Student: A tyrosine at the start of a helix, with lysines and acidic residues nearby, marks this site on phosphoribosyl-ATP pyrophosphatase from Euryarchaeota. The binder is an antibody Fv.

Target: MILDELYDVLMDRKINPKEGSYTSKLLYHQKGVNKILEKLGEECVELILAVKDGKREEIVYETADLVYHLLVLLVKLDIKLEEIWKELERRRK

Starting binder: VH: EVKLQESGGGLVQPGGSMKLSCVASGFTFEEYIASWVRQSPEKGLEWVAEIDTSSLSYATHYAESVKGKFIISRDDSKSRLYLQMNSLRAEDTGIYYCVLTYGFDGYFQYWGQGTSVTVSS VL: DIQLTQSPAFMAASPGEKVTITCSVSSSINTNDLHWYQQKSETSPKPWIYGTEFLGSGVPVRFSGSGSGTSYSLTISSMEAEDAATYYCQQNRYYPYTFGGGTKLEIK

Backbone model:
Amino acid sequence: MILDELYDVLMDRKINPKEGSYTSKLLYHQKGVNKILEKLGEECVELILAVKDGKREEIVYETADLVYHLLVLLVKLDIKLEEIWKELERRRK
Amino acid sequence: EVKLQESGGGLVQPGGSMKLSCVASGFTFEEYIASWVRQSPEKGLEWVAEIDTSSLSYATHYAESVKGKFIISRDDSKSRLYLQMNSLRAEDTGIYYCVLTYGFDGYFQYWGQGTSVTVSS
Amino acid sequence: DIQLTQSPAFMAASPGEKVTITCSVSSSINTNDLHWYQQKSETSPKPWIYGTEFLGSGVPVRFSGSGSGTSYSLTISSMEAEDAATYYCQQNRYYPYTFGGGTKLEIK
């Protein structure tokens, strides 16, 4: 539910770009997908640092940021969230 | 047109109480995290409190200086934000702004014009 | 609490000058968590730069933002009269959210 709702909001920011929206700025950045990839790399580093610090709240915060940017990438590439779910389900069996 | 309008400010004696209100129009208020930010010449801009959306069970957070004294609340059906201020002191004097944040944007996106609160004998 | 220290507190610049305002943060934060607001007299603050580098709605391209960790800046490549205002940095990584003390920028 939460991830599906998030994906839909991010897709709306692609279809109906909004001034002042961080998501729309990432999706339509002049560097293209590379801007999203830069942010994803930064969030990965921040998560690693949060784990090394050992604080649960920081780990949750950085994990959420990482998931958010991962979903922005999927929206940019027109990959539906259902495709990810199908691959995960295939592996569960 | 997105608009935020605060009301309820004025002069109040130390120890007194006051309730601020903010009405939102021109957008879906319930989708935004709502906050109060105050401004004074002595302390500048100060975040006071926030209240999350219904999807986060309207969780609240307060600045330490107002914890236990102020109560933030919202009524999404009326597109209103409130701040109940109790046990007021001189350092609570300032202009109080209603502000909204779309959660994944993070910054204070929409600001009202502010309502003035003066705590003085 | 995360303290934000802005420098300078006050400055004046001639038309065309480059202006740089700094915000020092007492502990490292993510670039996504640092924002700038412009305030002109008798008005409320306006979002100006968010996530360190992204320009708010209607903000001229002569403005830019940069930084990471504990050091952030707002730059005006060529000062114009309408840029005279007070600028505040703000962080939303850690409660309580905090603002810098402001930089009052005037035109010469």
């Amino acid at each position: 539910m939460i991830l599906d709702e998030l994906y839909d909001v991010l897709m709306d920011r692609k279809i109906n770009p909004k001034e002042g929206s961080y998501t729309s700025k990432l999706l339509y950045h002049q560097k293209g997908v590379n801007k999203i990839l830069e942010k994803l790399g930064e969030e990965c580093v921040e998560l690693i640092l949060a784990v090394k610090d050992g604080k649960r709240e920081e780990i949750v915060y950085e994990t959420a940021d990482l998931v958010y940017h991962l979903l922005v990438l999927l929206v940019k590439l027109d990959i539906k969230l259902e495709e990810i779910w199908k691959e995960l389900e295939r592996r569960r069996k | 047109e997105v608009k935020l309008q605060e009301s309820g400010g004025g002069l109040v004696q130390p120890g007194g109480s006051m309730k601020l209100s903010c009405v939102a129009s021109g957008f879906t208020f319930e989708e935004y995290i709502a906050s109060w930010v105050r401004q004074s010449p002595e302390k500048g801009l100060e975040w006071v409190a926030e209240i999350d959306t219904s999807s986060l069970s309207y969780a609240t957070h307060y600045a330490e200086s107002v914890k236990g004294k102020f109560i933030i609340s919202r009524d999404d059906s009326k597109s209103r934000l409130y701040l109940q201020m109790n046990s007021l002191r001189a350092e609570d004097t300032g202009i109080y702004y209603c502000v909204l944040t779309y959660g994944f944007d993070g910054y204070f996106q929409y600001w009202g014009q502010g309502t003035s609160v003066t705590v003085s004998s | 609490d995360i303290q934000l220290t802005q420098s300078p507190a006050f400055m004046a610049a001639s038309p065309g000058e480059k202006v740089t305002i700094t915000c020092s943060v007492s502990s490292s934060i993510n670039t996504n968590d640092l924002h700038w607001y412009q305030q002109k007299s008798e008005t409320s603050p306006k979002p100006w730069i968010y996530g360190t580098e992204f320009l708010g709605s209607g903000v001229p391209v002569r403005f830019s933002g940069s930084g990471s960790g504990t050091s952030y800046s707002l730059t005006i490549s060529s000062m114009e009269a309408e840029d005279a205002a007070t600028y505040y940095c703000q962080q939303n990584r850690y409660y309580p959210y905090t603002f810098g003390g402001g930089t009052k920028l005037e035109i010469k």

Tutor: That is the target's Tyr22. Binder residues carry HC or LC for heavy or light chain, numbered sequentially along each; unprefixed residues are the target's. All structures and outcomes here are computed predictions, with no binding measured.

Student: HC Tyr102 rests against Val9 and Arg13, and LC Phe54 against Tyr22, Lys25 and Lys35. Is HC Y102F/LC F54R predicted to improve on the starting design, our first parent?

Tutor: No, it is a large step backward. The pose changes, and neither new residue keeps a steady contact. Arginine may be unwelcome beside those lysines.

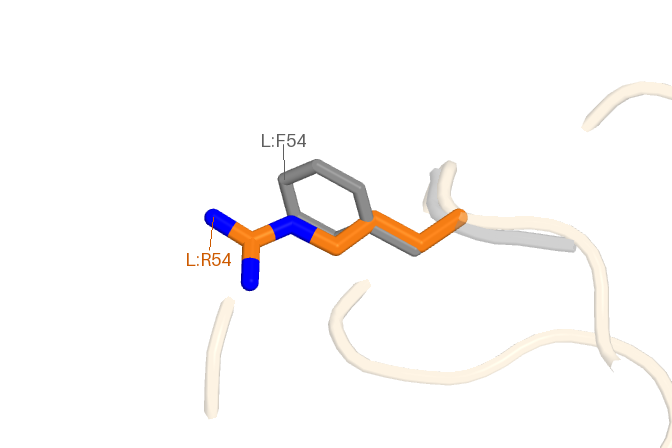
LC F54R, with the old binder laid onto the new pose and no target residue close enough to draw; close-ups show old side chains gray, new ones orange and target residues blue. The close-ups each come from a single predicted structure, whose polar contacts are dashed; the text goes by what most predictions agree on, which may be fewer bonds.

Student: LC Asn30 touches Glu46 and hydrogen-bonds to Glu62; LC Asn32 bonds to Tyr22, Lys39 and Glu43; LC Tyr50 lies against Gly20, Ser21, Tyr22 and Lys25. Would you expect LC N30R/N32T/Y50T to help engagement?

Tutor: No, it should hinder it greatly. No reliable pose emerges, perhaps because threonines cannot replace the amide's bonds and the ring's surface.

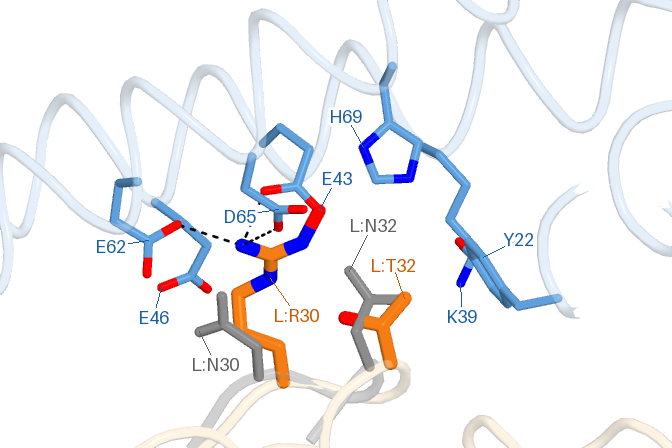
LC N32T and N30R, with Tyr22, Lys39, Glu43, Glu46 and Glu62.

Student: LC Leu55's backbone bonds to Lys25, LC Ser57 bonds to Glu19, and LC Arg93 meets Tyr61 and Glu62. True or false: LC L55W/S57M/R93Q and the parent should bind about equally?

Tutor: False; predicted binding is far worse. Its placement is uncertain, though losing the arginine's salt bridge could contribute.

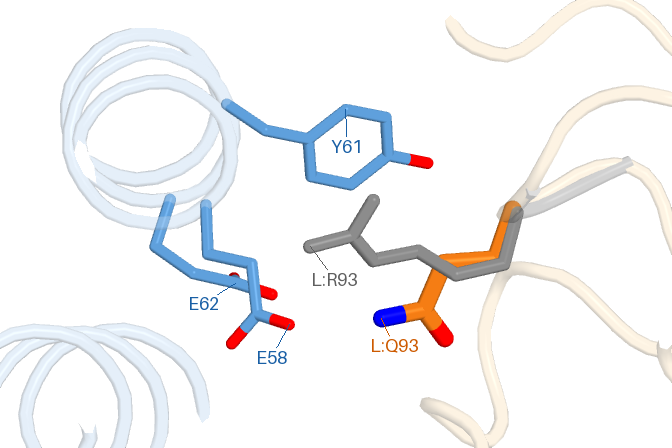
LC R93Q laid onto the earlier pose, with Glu58, Tyr61 and Glu62.

Student: HC Tyr107 hydrogen-bonds to Gly20's backbone, LC Asp33 to Tyr61, and LC Tyr94 to Glu58. Is HC Y107V/LC D33Y/Y94H enhancing, neutral or detrimental for predicted affinity?

Tutor: Detrimental. The valine keeps a backbone bond to Gly20, the tyrosine reaches Asp65, and both LC replacements touch Tyr61. Lost bonds to Glu58, Tyr22 and Lys39 may outweigh that.

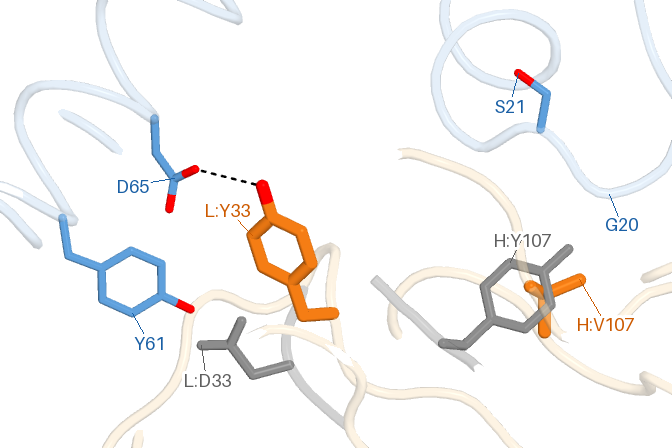
LC D33Y and HC Y107V, with Gly20, Ser21, Tyr61 and Asp65.

Student: HC Gly106 has no steady contact, while LC Asn30 meets Glu46 and Glu62. Is HC G106R/LC N30K a predicted improvement?

Tutor: Yes, and it becomes the parent. HC Arg106 bonds to Tyr61 and forms a salt bridge with Asp65; LC Lys30 bridges Glu43, Glu62 and Asp65. Positive charge seems to suit this acidic patch, though the substitutions' shares are unknown.

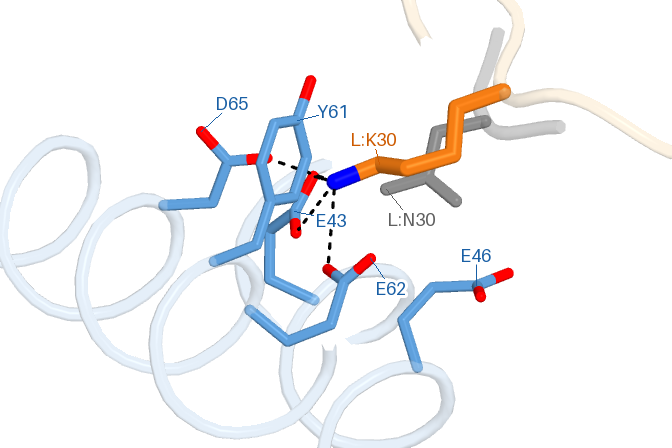
LC N30K, with Glu43, Glu46, Tyr61, Glu62 and Asp65.

Student: LC Lys30 now sits among those acids, and LC Asp33 bonds to Tyr61. Should LC K30R/D33N help?

Tutor: No, predicted engagement is about unchanged, so the parent stays. Arginine pairs with Glu46 and Glu62, and asparagine keeps the Tyr61 bond, suggesting that either base can serve at LC position 30.

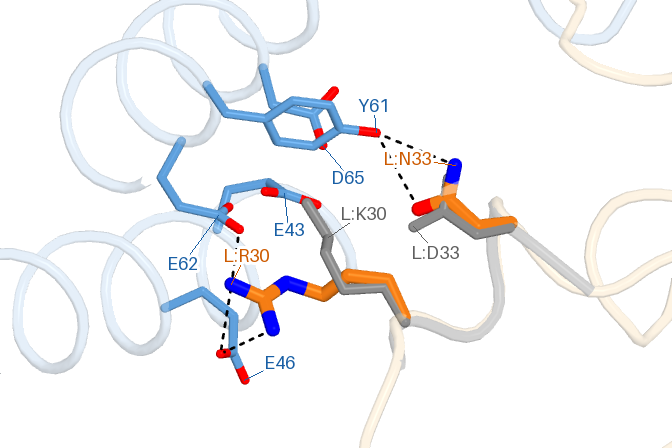
LC K30R and D33N, with Glu43, Glu46, Tyr61, Glu62 and Asp65.

Student: HC Arg106 holds Tyr61 and Asp65, and LC Tyr94 holds Glu58. My claim: HC R106I/LC Y94I binds about like the parent.

Tutor: False; it is modelled as much weaker. HC Ile106 touches Tyr22 and LC Ile94 has no steady partner. Hydrocarbon side chains cannot pair with acids, which probably explains it.

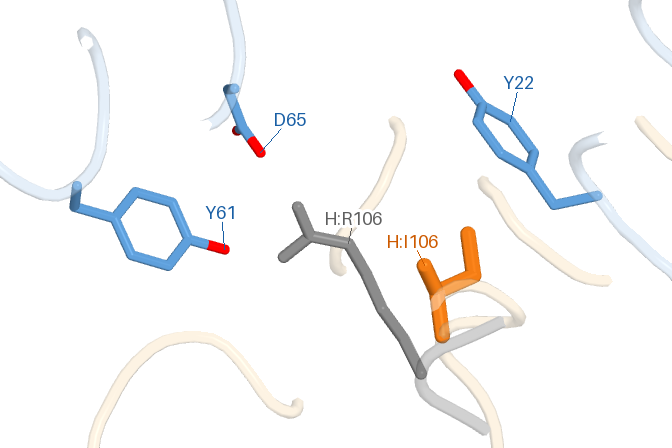
HC R106I, with Tyr22, Tyr61 and Asp65.

Student: HC Asp105 touches Ser21 and bonds to Tyr22's backbone; LC Asn32 bonds to Lys39, and LC Ser57 to Glu19. How would you classify HC D105E/LC N32Y/S57Y?

Tutor: Strongly detrimental to predicted affinity. Yet the glutamate keeps the old contacts and adds Arg13, while LC Tyr32 touches Tyr22, Asp65 and His69. The tyrosines forfeit the Lys39 and Glu19 bonds, but contacts hardly explain so large a drop.

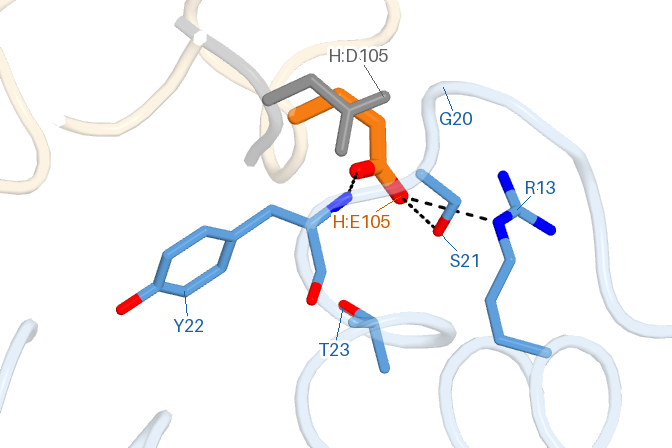
HC D105E, with Arg13, Ser21 and Tyr22.

Student: HC Phe104 nestles against Leu6 and Tyr68, HC Tyr107 meets Gly20, and LC Arg93 meets Glu58 and Tyr61. Is HC F104Y/Y107F/LC R93Y predicted to beat the parent?

Tutor: No, it falls far behind, without a trustworthy pose. A hydroxyl in a greasy spot or the missing charge could be responsible.

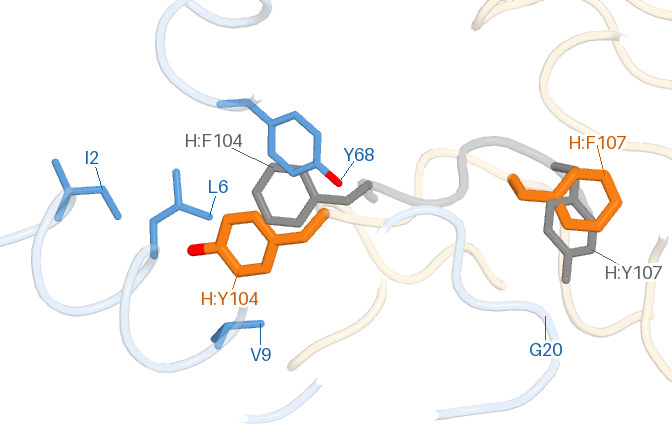
HC F104Y and Y107F, with Leu6, Val9, Gly20 and Tyr68.

Student: HC Phe104 still contacts Leu6 and Tyr68, and LC Ile29 has no steady partner. Would you expect HC F104L/LC I29V to help?

Tutor: Yes, it should, and both carry forward. Leucine keeps the same partners, and valine makes no steady contact. Leucine may fit more comfortably, but the contacts leave the gain unexplained.

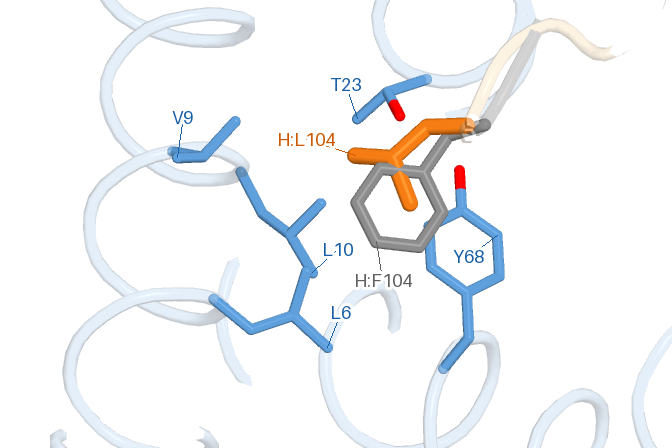
HC F104L, with Leu6, Val9, Leu10 and Tyr68.

Student: HC Leu104 fills that spot, and HC Arg106 bonds to Tyr61 and Asp65. True or false: HC L104F/R106G should bind about equally?

Tutor: False; predicted binding is far worse. Phenylalanine keeps Leu6 and Tyr68, while glycine has no steady contact. An earlier parent tolerates that phenylalanine, so the lost arginine is the likelier cause.

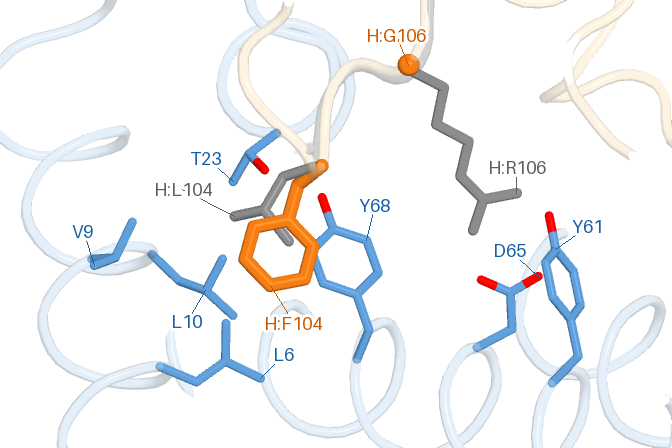
HC L104F and R106G, with Leu6, Tyr61, Asp65 and Tyr68.

Student: HC Tyr107 bonds to Gly20, LC Asp33 to Tyr61, and LC Tyr50 covers Gly20 through Tyr22. Is HC Y107G/LC D33T/Y50E enhancing, neutral or detrimental?

Tutor: Very detrimental, as computed. Glycine loses contact and threonine only grazes Tyr61. Glutamate pairs with Lys25, apparently poor compensation for removing the rings beside Gly20.

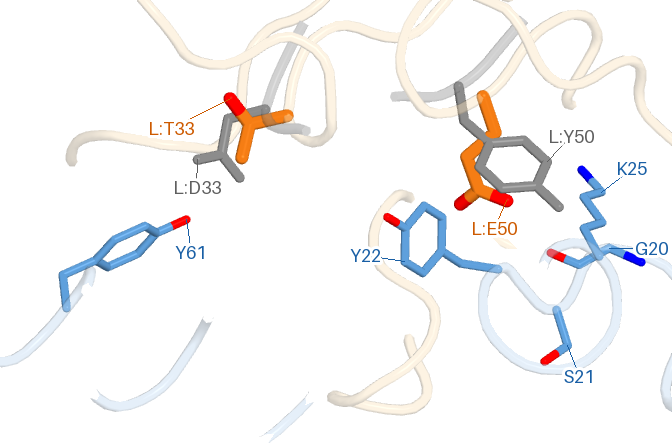
LC Y50E and D33T, with Gly20, Ser21, Tyr22, Lys25 and Tyr61.

Student: HC Leu104 touches Leu6 and Tyr68, HC Asp105 meets Ser21 and Tyr22, and LC Asp33 bonds to Tyr61. Is HC L104Q/D105E/LC D33E a predicted improvement?

Tutor: No, a major setback. Glutamine trades hydrophobic packing for a bond to Thr23. HC Glu105 reaches Arg13, but LC Glu33, though still bonded to Tyr61, approaches Glu62 and Asp65. Lost packing and repulsion probably both matter.

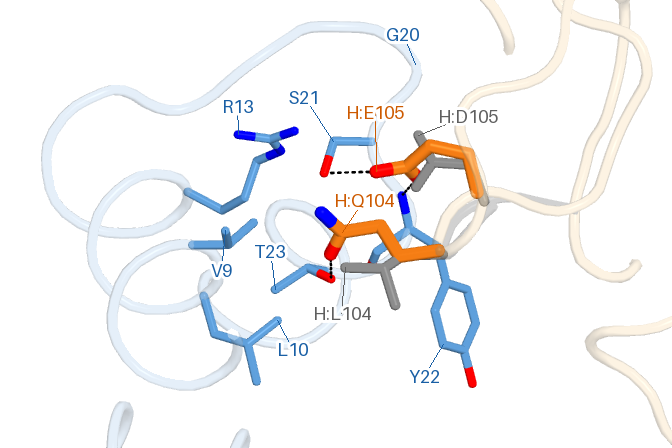
HC D105E and L104Q, with Arg13, Ser21, Tyr22 and Thr23.

Student: LC Asp33 bonds to Tyr61, LC Leu34 has no steady contact, and LC Tyr50 covers Gly20 through Tyr22, bonding to Ser21's backbone. Should LC D33A/L34F/Y50F help engagement?

Tutor: Yes, it is predicted to help, giving a new parent. Alanine just brushes Tyr61, and LC Phe34 has no steady partner. LC Phe50 keeps the packing and adds Lys25, while LC Thr31 gains Lys39 and LC Asn32 gains Tyr22 and Asp65. Removing an acid near the acidic patch may help, though no substitution is isolated.

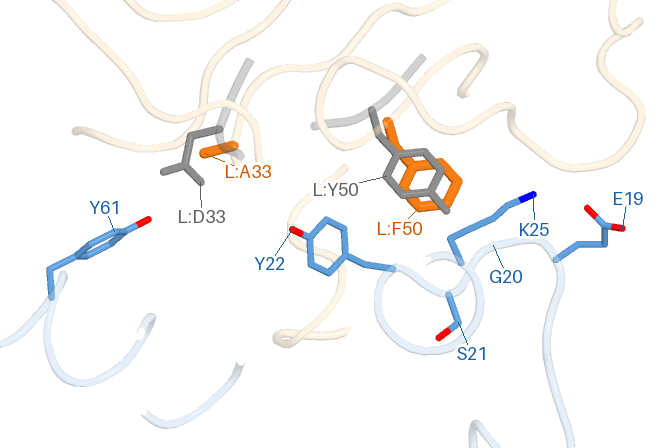
LC Y50F and D33A, with Gly20, Ser21, Tyr22, Lys25 and Tyr61.

Student: HC Tyr107 holds Gly20; LC Arg93 bridges Glu58 and Glu62 and leans on Tyr61. My claim: HC Y107N/LC R93F binds about as well.

Tutor: False; expect much weaker binding. Asparagine scarcely reaches Gly20. Phenylalanine keeps Tyr61 but cannot form salt bridges, suggesting that packing alone is insufficient there.

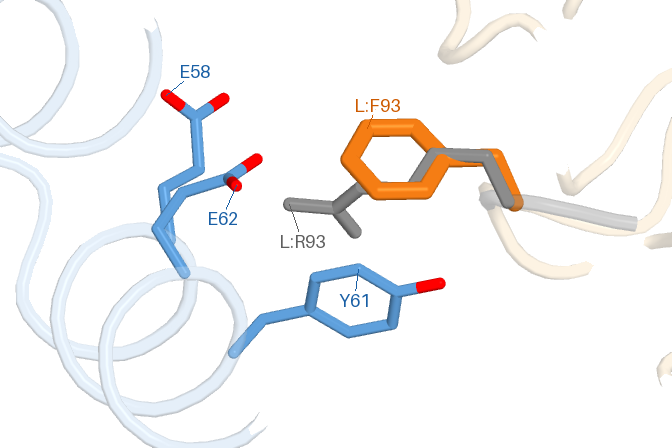
LC R93F, with Glu58, Tyr61 and Glu62.

Student: LC Lys30 pairs with Glu43, Glu62 and Asp65, and LC Glu53 with Lys35 and Lys39. How would you classify LC K30L/E53R?

Tutor: Severely detrimental in the prediction, with no dependable pose. Presumably it hurts both to strip a charge from the acidic patch and to point arginine at lysines.

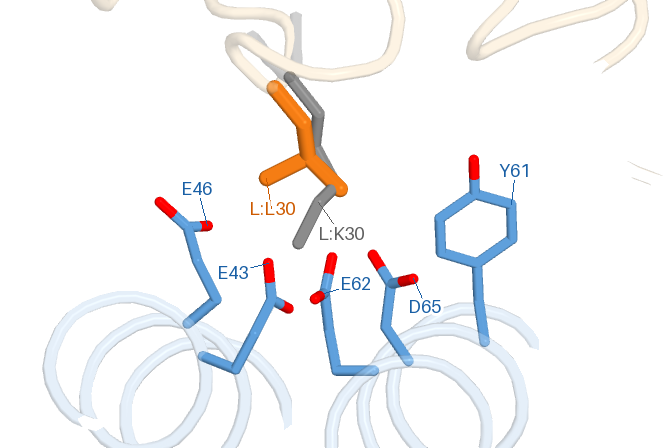
LC K30L laid onto the earlier pose, with Glu43, Glu62 and Asp65.

Student: HC Arg106 bonds to Tyr61 and Asp65, LC Leu55's backbone to Lys25, and LC Tyr94 to Glu58. Is HC R106I/LC L55Q/Y94E predicted to be better?

Tutor: No, a step backward. Glutamine preserves the backbone bond, but isoleucine has no steady contact and glutamate sits near Glu58, which probably repels it.

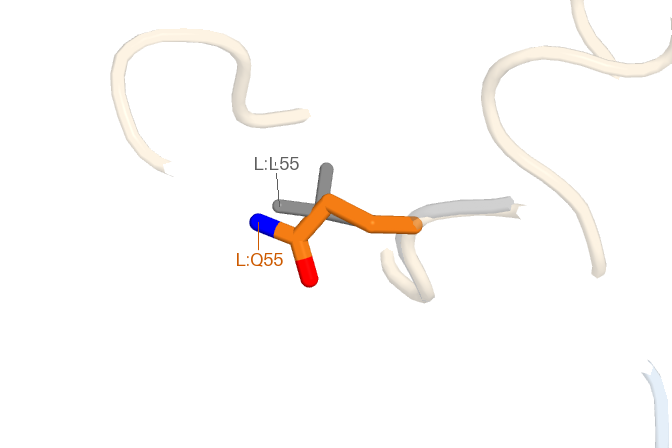
LC L55Q, with no target residue close enough to draw.

Student: HC Asp105 meets Ser21 and Tyr22's backbone, and HC Tyr107 holds Gly20. Would you expect HC D105G/Y107F to help?

Tutor: No, it should hinder engagement badly. Glycine loses contact and phenylalanine only skims Gly20. HC Arg106 also releases Tyr61 and Asp65, and HC Leu104 leaves Leu6, so the substituted residues may normally steady the whole loop.

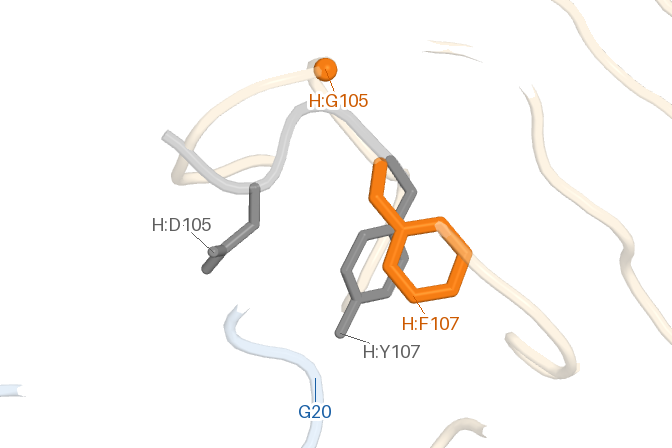
HC D105G and Y107F, with Gly20, the old binder laid onto the new pose.

Student: Which design comes out best overall?

Tutor: The one carrying HC F104L/G106R and LC I29V/N30K/D33A/L34F/Y50F. It is predicted to bind far better than the start, with a confidently modelled interface.

Final binder: VH: EVKLQESGGGLVQPGGSMKLSCVASGFTFEEYIASWVRQSPEKGLEWVAEIDTSSLSYATHYAESVKGKFIISRDDSKSRLYLQMNSLRAEDTGIYYCVLTYGLDRYFQYWGQGTSVTVSS VL: DIQLTQSPAFMAASPGEKVTITCSVSSSVKTNAFHWYQQKSETSPKPWIFGTEFLGSGVPVRFSGSGSGTSYSLTISSMEAEDAATYYCQQNRYYPYTFGGGTKLEIK

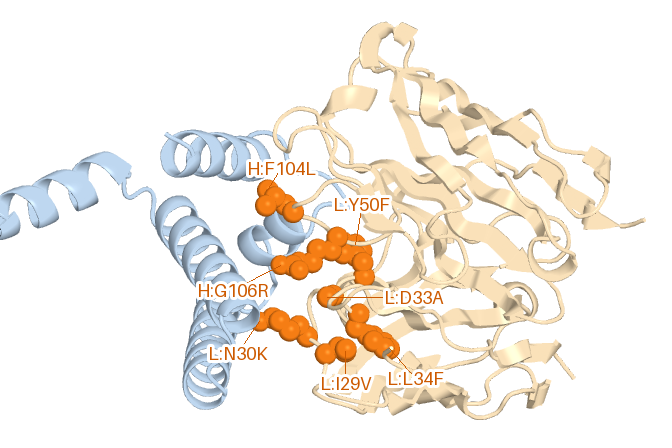
The final complex, target pale blue and binder pale orange, with side chains that differ from the start as orange spheres.

Student: So what does this target want?

Tutor: The predictions favor positive charge at HC 106, LC 30 and LC 93, facing Glu43, Glu58, Glu62 and Asp65, and an acid at LC 53 facing Lys35 and Lys39. They favor a hydrophobic residue such as leucine at HC 104 against Leu6 and Tyr68, and aromatic rings at LC 50 and 54 around Tyr22 and Lys25. HC Asp105 and HC Tyr107 hold the backbone around Gly20 and Tyr22, while LC Asn32 and LC Tyr94 supply hydrogen bonds to Asp65 and Glu58.

They disfavor glutamate at LC 33 or 94, arginine beside the lysines, polar groups at HC 104, and trading salt bridges for hydrophobic packing. Since every variant combines substitutions, each single-position preference remains an inference.